# Single-residue edits to a minibinder against acylphosphatase

Target, an acylphosphatase from Actinomycetes: MSIFRRRSPRSQSGTPEAPEARLSATVSGMVQGVGFRFRTLGQAERLGLVGSAGNHADGTVEVVAEGAREDVEALLAWLRSDEAPGRVDEVRADIGPATGEFSQFSLF

Starting design, a 63-residue minibinder: GPSLLEIIMRIIKKMMPKLDIEESYNTTDKIEALLYEHGISLNIDKLKGYSEEEIEEIIKKLQ

A model of the two together, with the target as the first chain:
Amino acid sequence: MSIFRRRSPRSQSGTPEAPEARLSATVSGMVQGVGFRFRTLGQAERLGLVGSAGNHADGTVEVVAEGAREDVEALLAWLRSDEAPGRVDEVRADIGPATGEFSQFSLF
Amino acid sequence: GPSLLEIIMRIIKKMMPKLDIEESYNTTDKIEALLYEHGISLNIDKLKGYSEEEIEEIIKKLQ
Repeated sequence: MSIFRRRSPRSQSGTPEAPEARLSATVSGMVQGVGFRFRTLGQAERLGLVGSAGNHADGTVEVVAEGAREDVEALLAWLRSDEAPGRVDEVRADIGPATGEFSQFSLF
Repeated sequence: GPSLLEIIMRIIKKMMPKLDIEESYNTTDKIEALLYEHGISLNIDKLKGYSEEEIEEIIKKLQ
């Protein structure tokens, strides 16, 4: 139906939905060496998001995720929650239009 | 020579034999997550440049 838009990031049709939104976050704290990137990958997969998570030399983790707006917002909320591993001191984040550059969620 | 991850996996299997490390634990991220679940925080990227003996001493001190 052309008048309805799916809100879920997961497509049940086998035709992937184009991503709508992009989360770009820098996570500070005790976030390297605690499995943070791996847990972020798990959350992104549950939410149907594509993107990346990686360590920076300054001790932060960069997270970029693209998908439905509500799902990138859910990932951001998880990054700020006490469920994320380690100790998150700050999440500097921006949510804007998706670029469409990702086909999967990868770690670096 | 062996990769950093191969060195770390060998050390962990020797020092923590009850830690059941499956073949699927083939990335730094998965190993760090497994170790953290068992109370060990290890930033593998910061071990670059250390000898195997130095890495073993570092990991031993984390127990």

The site centres on the target loop from Q32 to G35 and the helix that follows it, which presents R37, F38 and R39. It offers exposed backbone, positive charge and nonpolar surface, and the binder meets it with its second helix and the adjoining loop. All structures and binding outcomes described here are computed, not measured.

Each mutant is made from the working design, the best so far, which is initially the starting design.

## N to Q at position 43

Modelled with the target, the mutant with N to Q at position 43 appears to be a weaker binder. N43, in the binder's loop, hydrogen-bonds to target Q32, whereas the mutant cannot be placed reliably. Glutamine keeps the amide but adds a methylene, which may carry it past its partner.

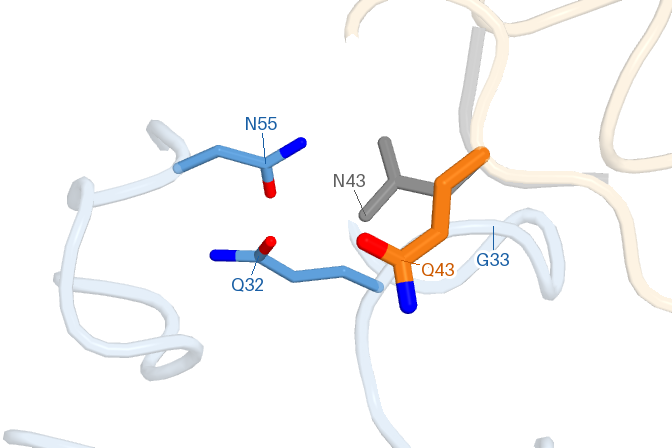
N to Q at position 43, with the old side chain in gray, the new one in orange and target Q32, G33 and N55 in blue. These views use one predicted model apiece and draw its polar contacts as dashes; the text follows the consensus of the predictions, so the two can differ.

## K to I at position 30

Set against the working design, the mutant with K to I at position 30 is predicted to bind about equally well. Both side chains rest against target F38 from the second helix, so exchanging charge for a branched hydrocarbon seems to offer little. Lysine stays.

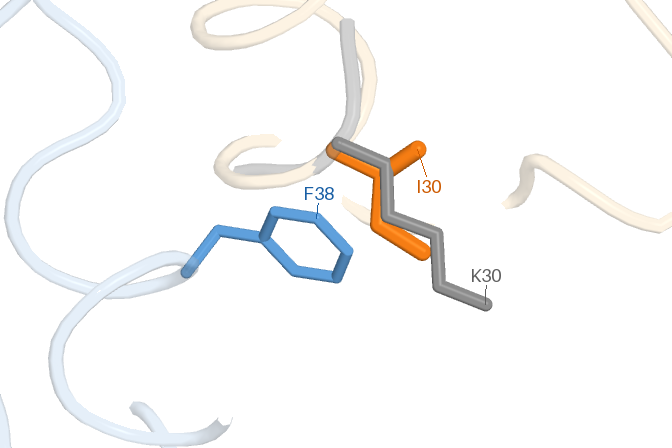
K to I at position 30, with target F38.

## L to W at position 42

Predicted binding remains comparable after L to W at position 42, and the edit is not kept. Either loop residue forms a backbone-to-backbone hydrogen bond with target G33. That bond does not involve the side chain, which probably explains the tolerance for a large ring.

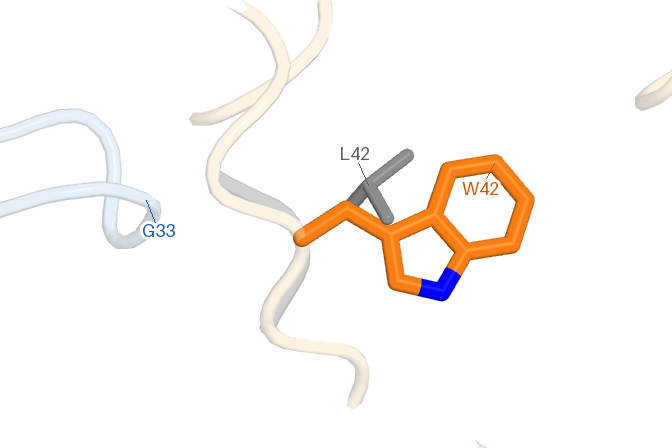
L to W at position 42, with target G33.

## N to R at position 43

The edit is N to R at position 43, and the computed outcome is a decline in binding. The asparagine that bonds to target Q32 is gone, and no dependable complex emerges. Like glutamine, arginine may be too long for a spot that suits a short amide.

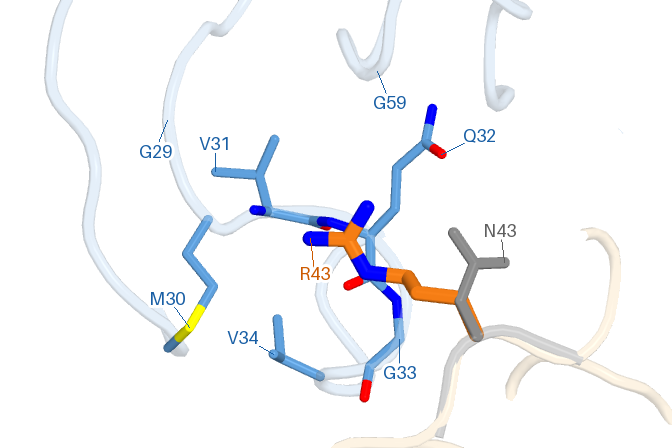
N to R at position 43, overlaid on the working design's pose, with target G29 through V34 and G59.

## E to N at position 32

The mutant with E to N at position 32 is modelled as a weaker binder. From the second helix, binder E32 lies against target G33 and forms a salt bridge with target R37. Neutral asparagine cannot supply that charge pair, and the mutant's placement is uncertain.

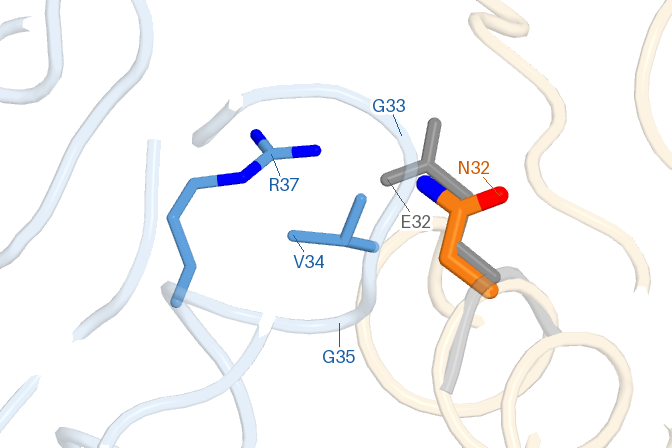
E to N at position 32, overlaid on the working design's pose, with target G33, V34, G35 and R37.

## A to K at position 33

Compared with the working design, the mutant with A to K at position 33 is expected to bind more weakly. The methyl group of binder A33 sits against target F38, but with lysine no clear binding mode is found. A long, positive side chain plausibly crowds this face of the helix and is repelled by target R39.

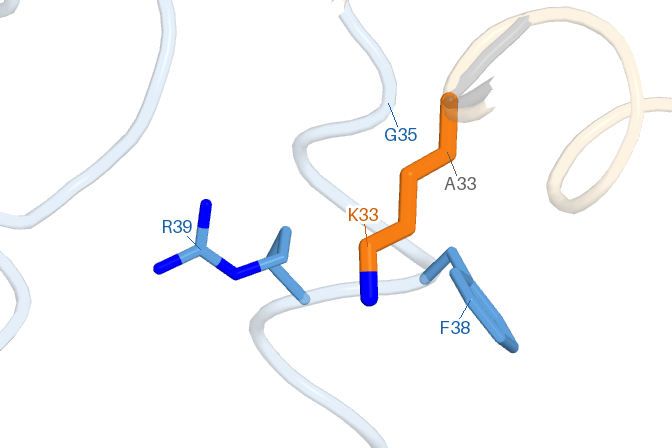
A to K at position 33, overlaid on the working design's pose, with target G35, F38 and R39.

## E to A at position 32

Predicted binding deteriorates after E to A at position 32. The complex becomes poorly defined without the glutamate that meets target G33 and R37. Alanine suits a helix, so the likelier cause is lost reach and charge.

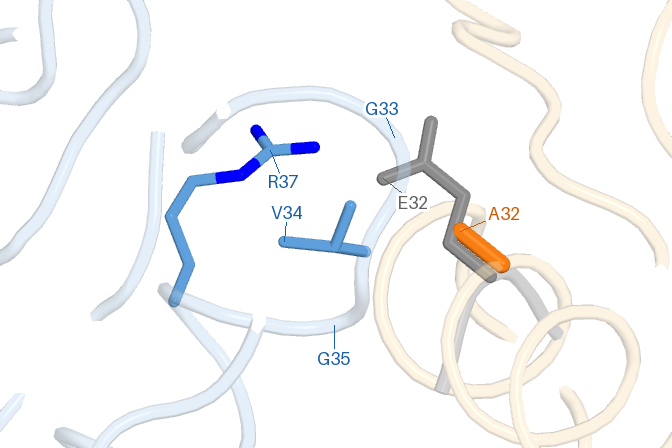
E to A at position 32, overlaid on the working design's pose, with target G33, V34, G35 and R37.

## D to Y at position 29

With D to Y at position 29, the computed result is a decline in binding. Binder D29, in the second helix, touches target R37, F38 and L107 and pairs with the charge of R37. The mutant has no reliable placement, perhaps because tyrosine is both uncharged and too bulky for this space.

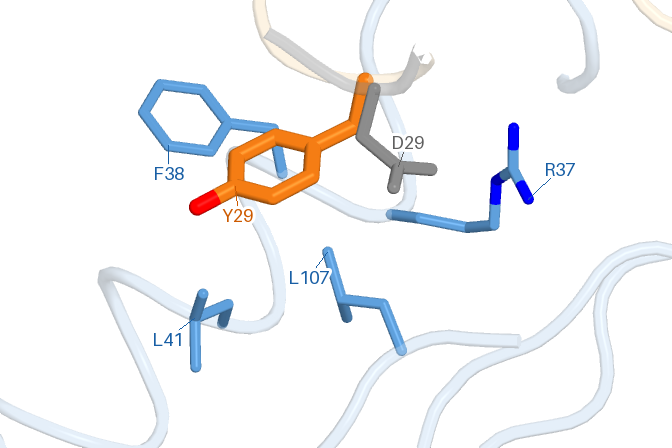
D to Y at position 29, overlaid on the working design's pose, with target R37, F38, L41 and L107.

## E to S at position 32

In the model, the mutant with E to S at position 32 appears to bind more weakly. Its contacts cannot be assigned with confidence. Serine, asparagine and alanine all fall short here, suggesting that target R37 calls for a long, acidic partner and that polarity alone is insufficient.

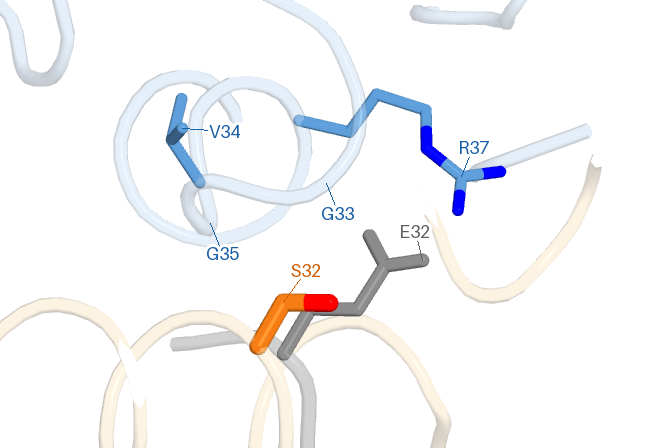
E to S at position 32, with target G33, V34, G35 and R37.

## K to A at position 30

Set against the working design, the mutant with K to A at position 30 is a stronger predicted binder. Alanine still contacts target F38, although binder D29 loses its salt bridge with target R37. Isoleucine also removes the positive charge but brings no gain, so small size may be what helps the helix settle against the ring. This mutant becomes the working design.

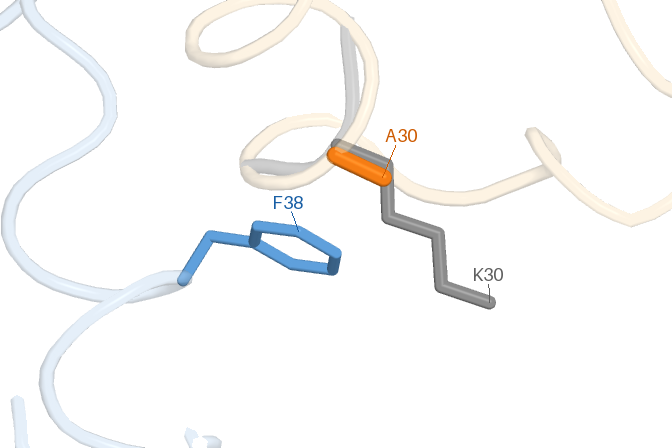
K to A at position 30, with target F38.

## K to R at position 14

Computed binding stays about the same after K to R at position 14. Neither residue makes lasting contact with the target from this position in the first helix, and the charge is unchanged. A hydrogen bond appears between binder D45 and target N55 without evident benefit, and the edit is not kept.

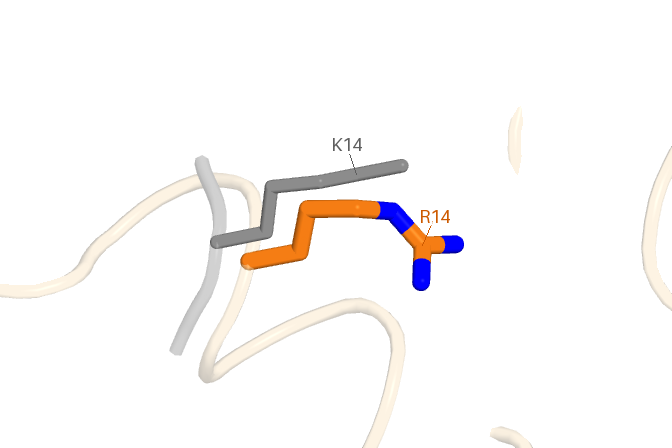
K to R at position 14, with no target residue near enough to draw.

## S to K at position 41

The edit is S to K at position 41, and the predicted outcome is a large decline in binding. Binder S41 hydrogen-bonds to the backbone of target G33, while the mutant finds no convincing fit. A small hydroxyl suits close approach between loops, which lysine probably obstructs.

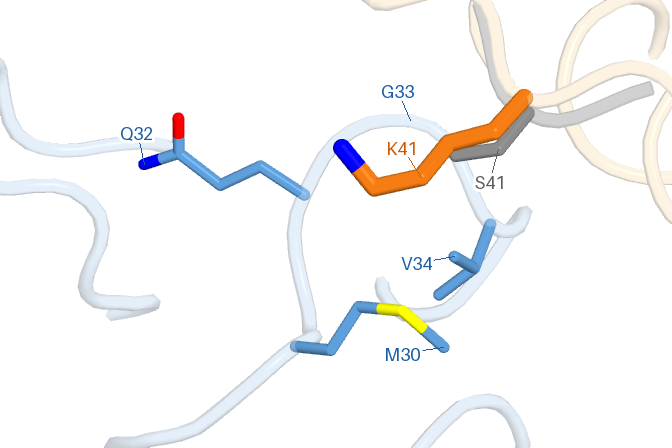
S to K at position 41, with target M30, Q32, G33 and V34.

## E to K at position 37

Modelled in the complex, the mutant with E to K at position 37 seems a weaker binder. In the working design, E37 of the second helix forms a salt bridge with target R39, whereas lysine holds no steady contact. The charge reversal likely turns attraction into repulsion, and the return of the bridge from binder D29 to target R37 does not compensate.

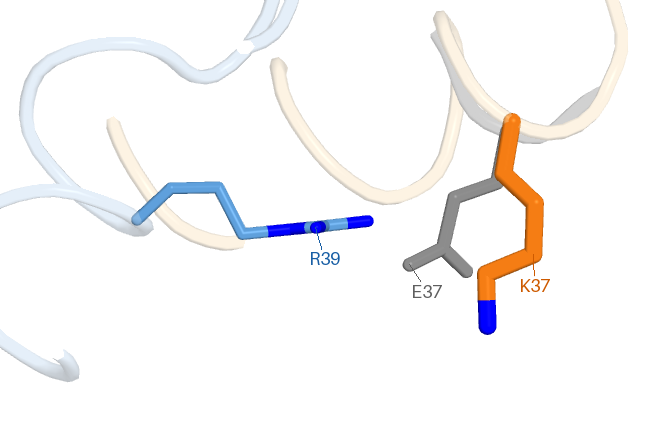
E to K at position 37, with target R39.

## Y to N at position 36

Relative to the working design, the mutant with Y to N at position 36 is predicted to bind far more weakly. Binder Y36 reaches from the second helix to lie against target M30, V34 and G86. With asparagine the binding mode is unresolved, presumably because a small amide cannot cover the surface that the ring does.

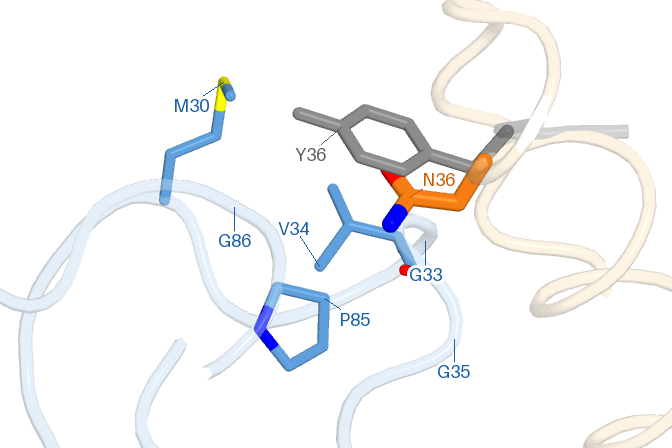
Y to N at position 36, overlaid on the working design's pose, with target M30, G33, V34, G35, P85 and G86.

## Y to K at position 50

Predicted binding improves greatly after Y to K at position 50, and the edit joins A30 in the working design. Neither residue at this loop position keeps contact with the target, so direct contacts do not explain the gain.

Elsewhere, binder D29 regains its salt bridge with target R37 while ceasing to pack against it. Binder E32 gains a hydrogen bond to the backbone of target G35, and binder D45 gains one to target N55. An indirect effect through the shape of the loop is possible.

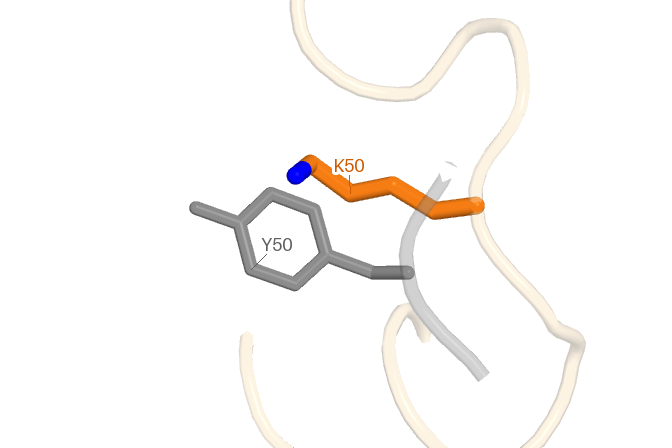
Y to K at position 50, with no target residue near enough to draw.

## K to R at position 14, alongside A30 and K50

When K to R at position 14 is made in the new working design, the computed outcome is essentially no change in binding. The position again has no stable contact with the target, although binder Y36 picks up packing against target M30. Lysine is retained.

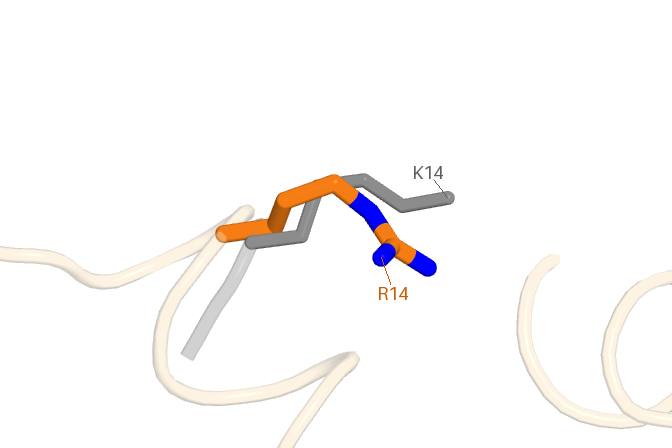
K to R at position 14, with no target residue within drawing range.

## D to Y at position 45

The mutant with D to Y at position 45 is modelled as a far weaker binder. In the binder's loop, D45 forms a salt bridge with target R37 and a hydrogen bond with target N55. Tyrosine instead rests on target N55 and A57, and binder N43 gains packing against target Q32.

The hydrogen bonds from binder E32 to target G35 and from binder L42 to target G33 also disappear. The ring may shift the loop, trading a polar network for packing that cannot replace it. The edit is not kept.

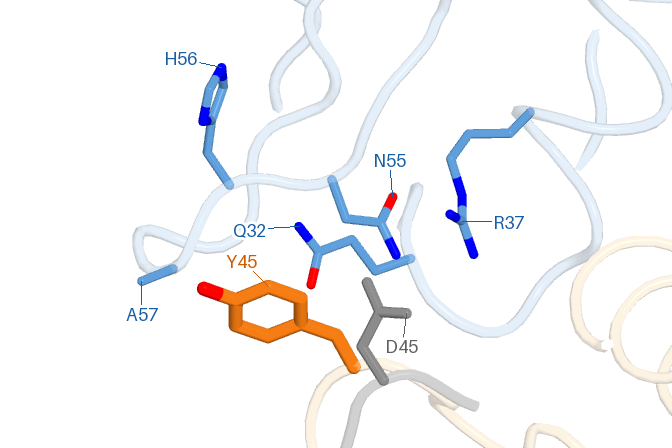
D to Y at position 45, with target Q32, R37, N55, H56 and A57.

## The design with A30 and K50

The best design overall carries K to A at position 30 and Y to K at position 50. It is predicted to bind far more strongly than the starting design, with a confidently modelled interface.

Final sequence: GPSLLEIIMRIIKKMMPKLDIEESYNTTDAIEALLYEHGISLNIDKLKGKSEEEIEEIIKKLQ

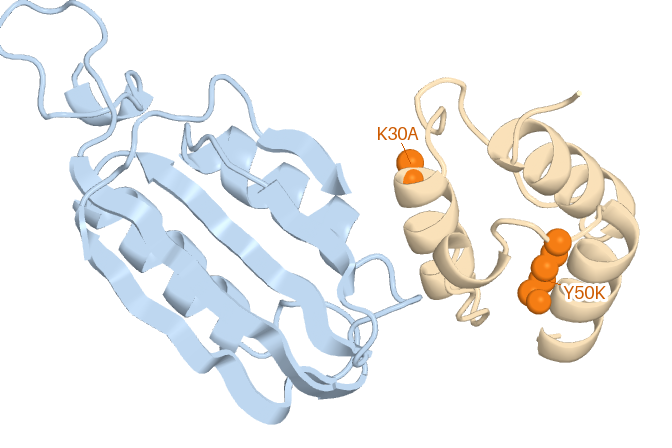
The whole final complex, with the target in pale blue, the binder in pale orange and the edited side chains A30 and K50 as orange spheres.

## What the target wants from a binder

The predictions favor acidic side chains facing the target's arginines: binder D29, E32 and D45 around target R37, and binder E37 opposite target R39. They favor alanine at binder positions 30 and 33 against target F38, and tyrosine at position 36 across target V34 and G86.

In the binder's loop, short polar residues are preferred, with S41 bonding to the backbone of target G33 and N43 to target Q32. Binder position 42 contributes through its backbone and accepts leucine or tryptophan. Away from the interface, lysine is favored over tyrosine at position 50, for reasons that remain unclear.

The edits to avoid, by these predictions, are those that neutralize or reverse the interface acids, remove the ring at position 36, or put longer side chains at positions 33, 41 and 43.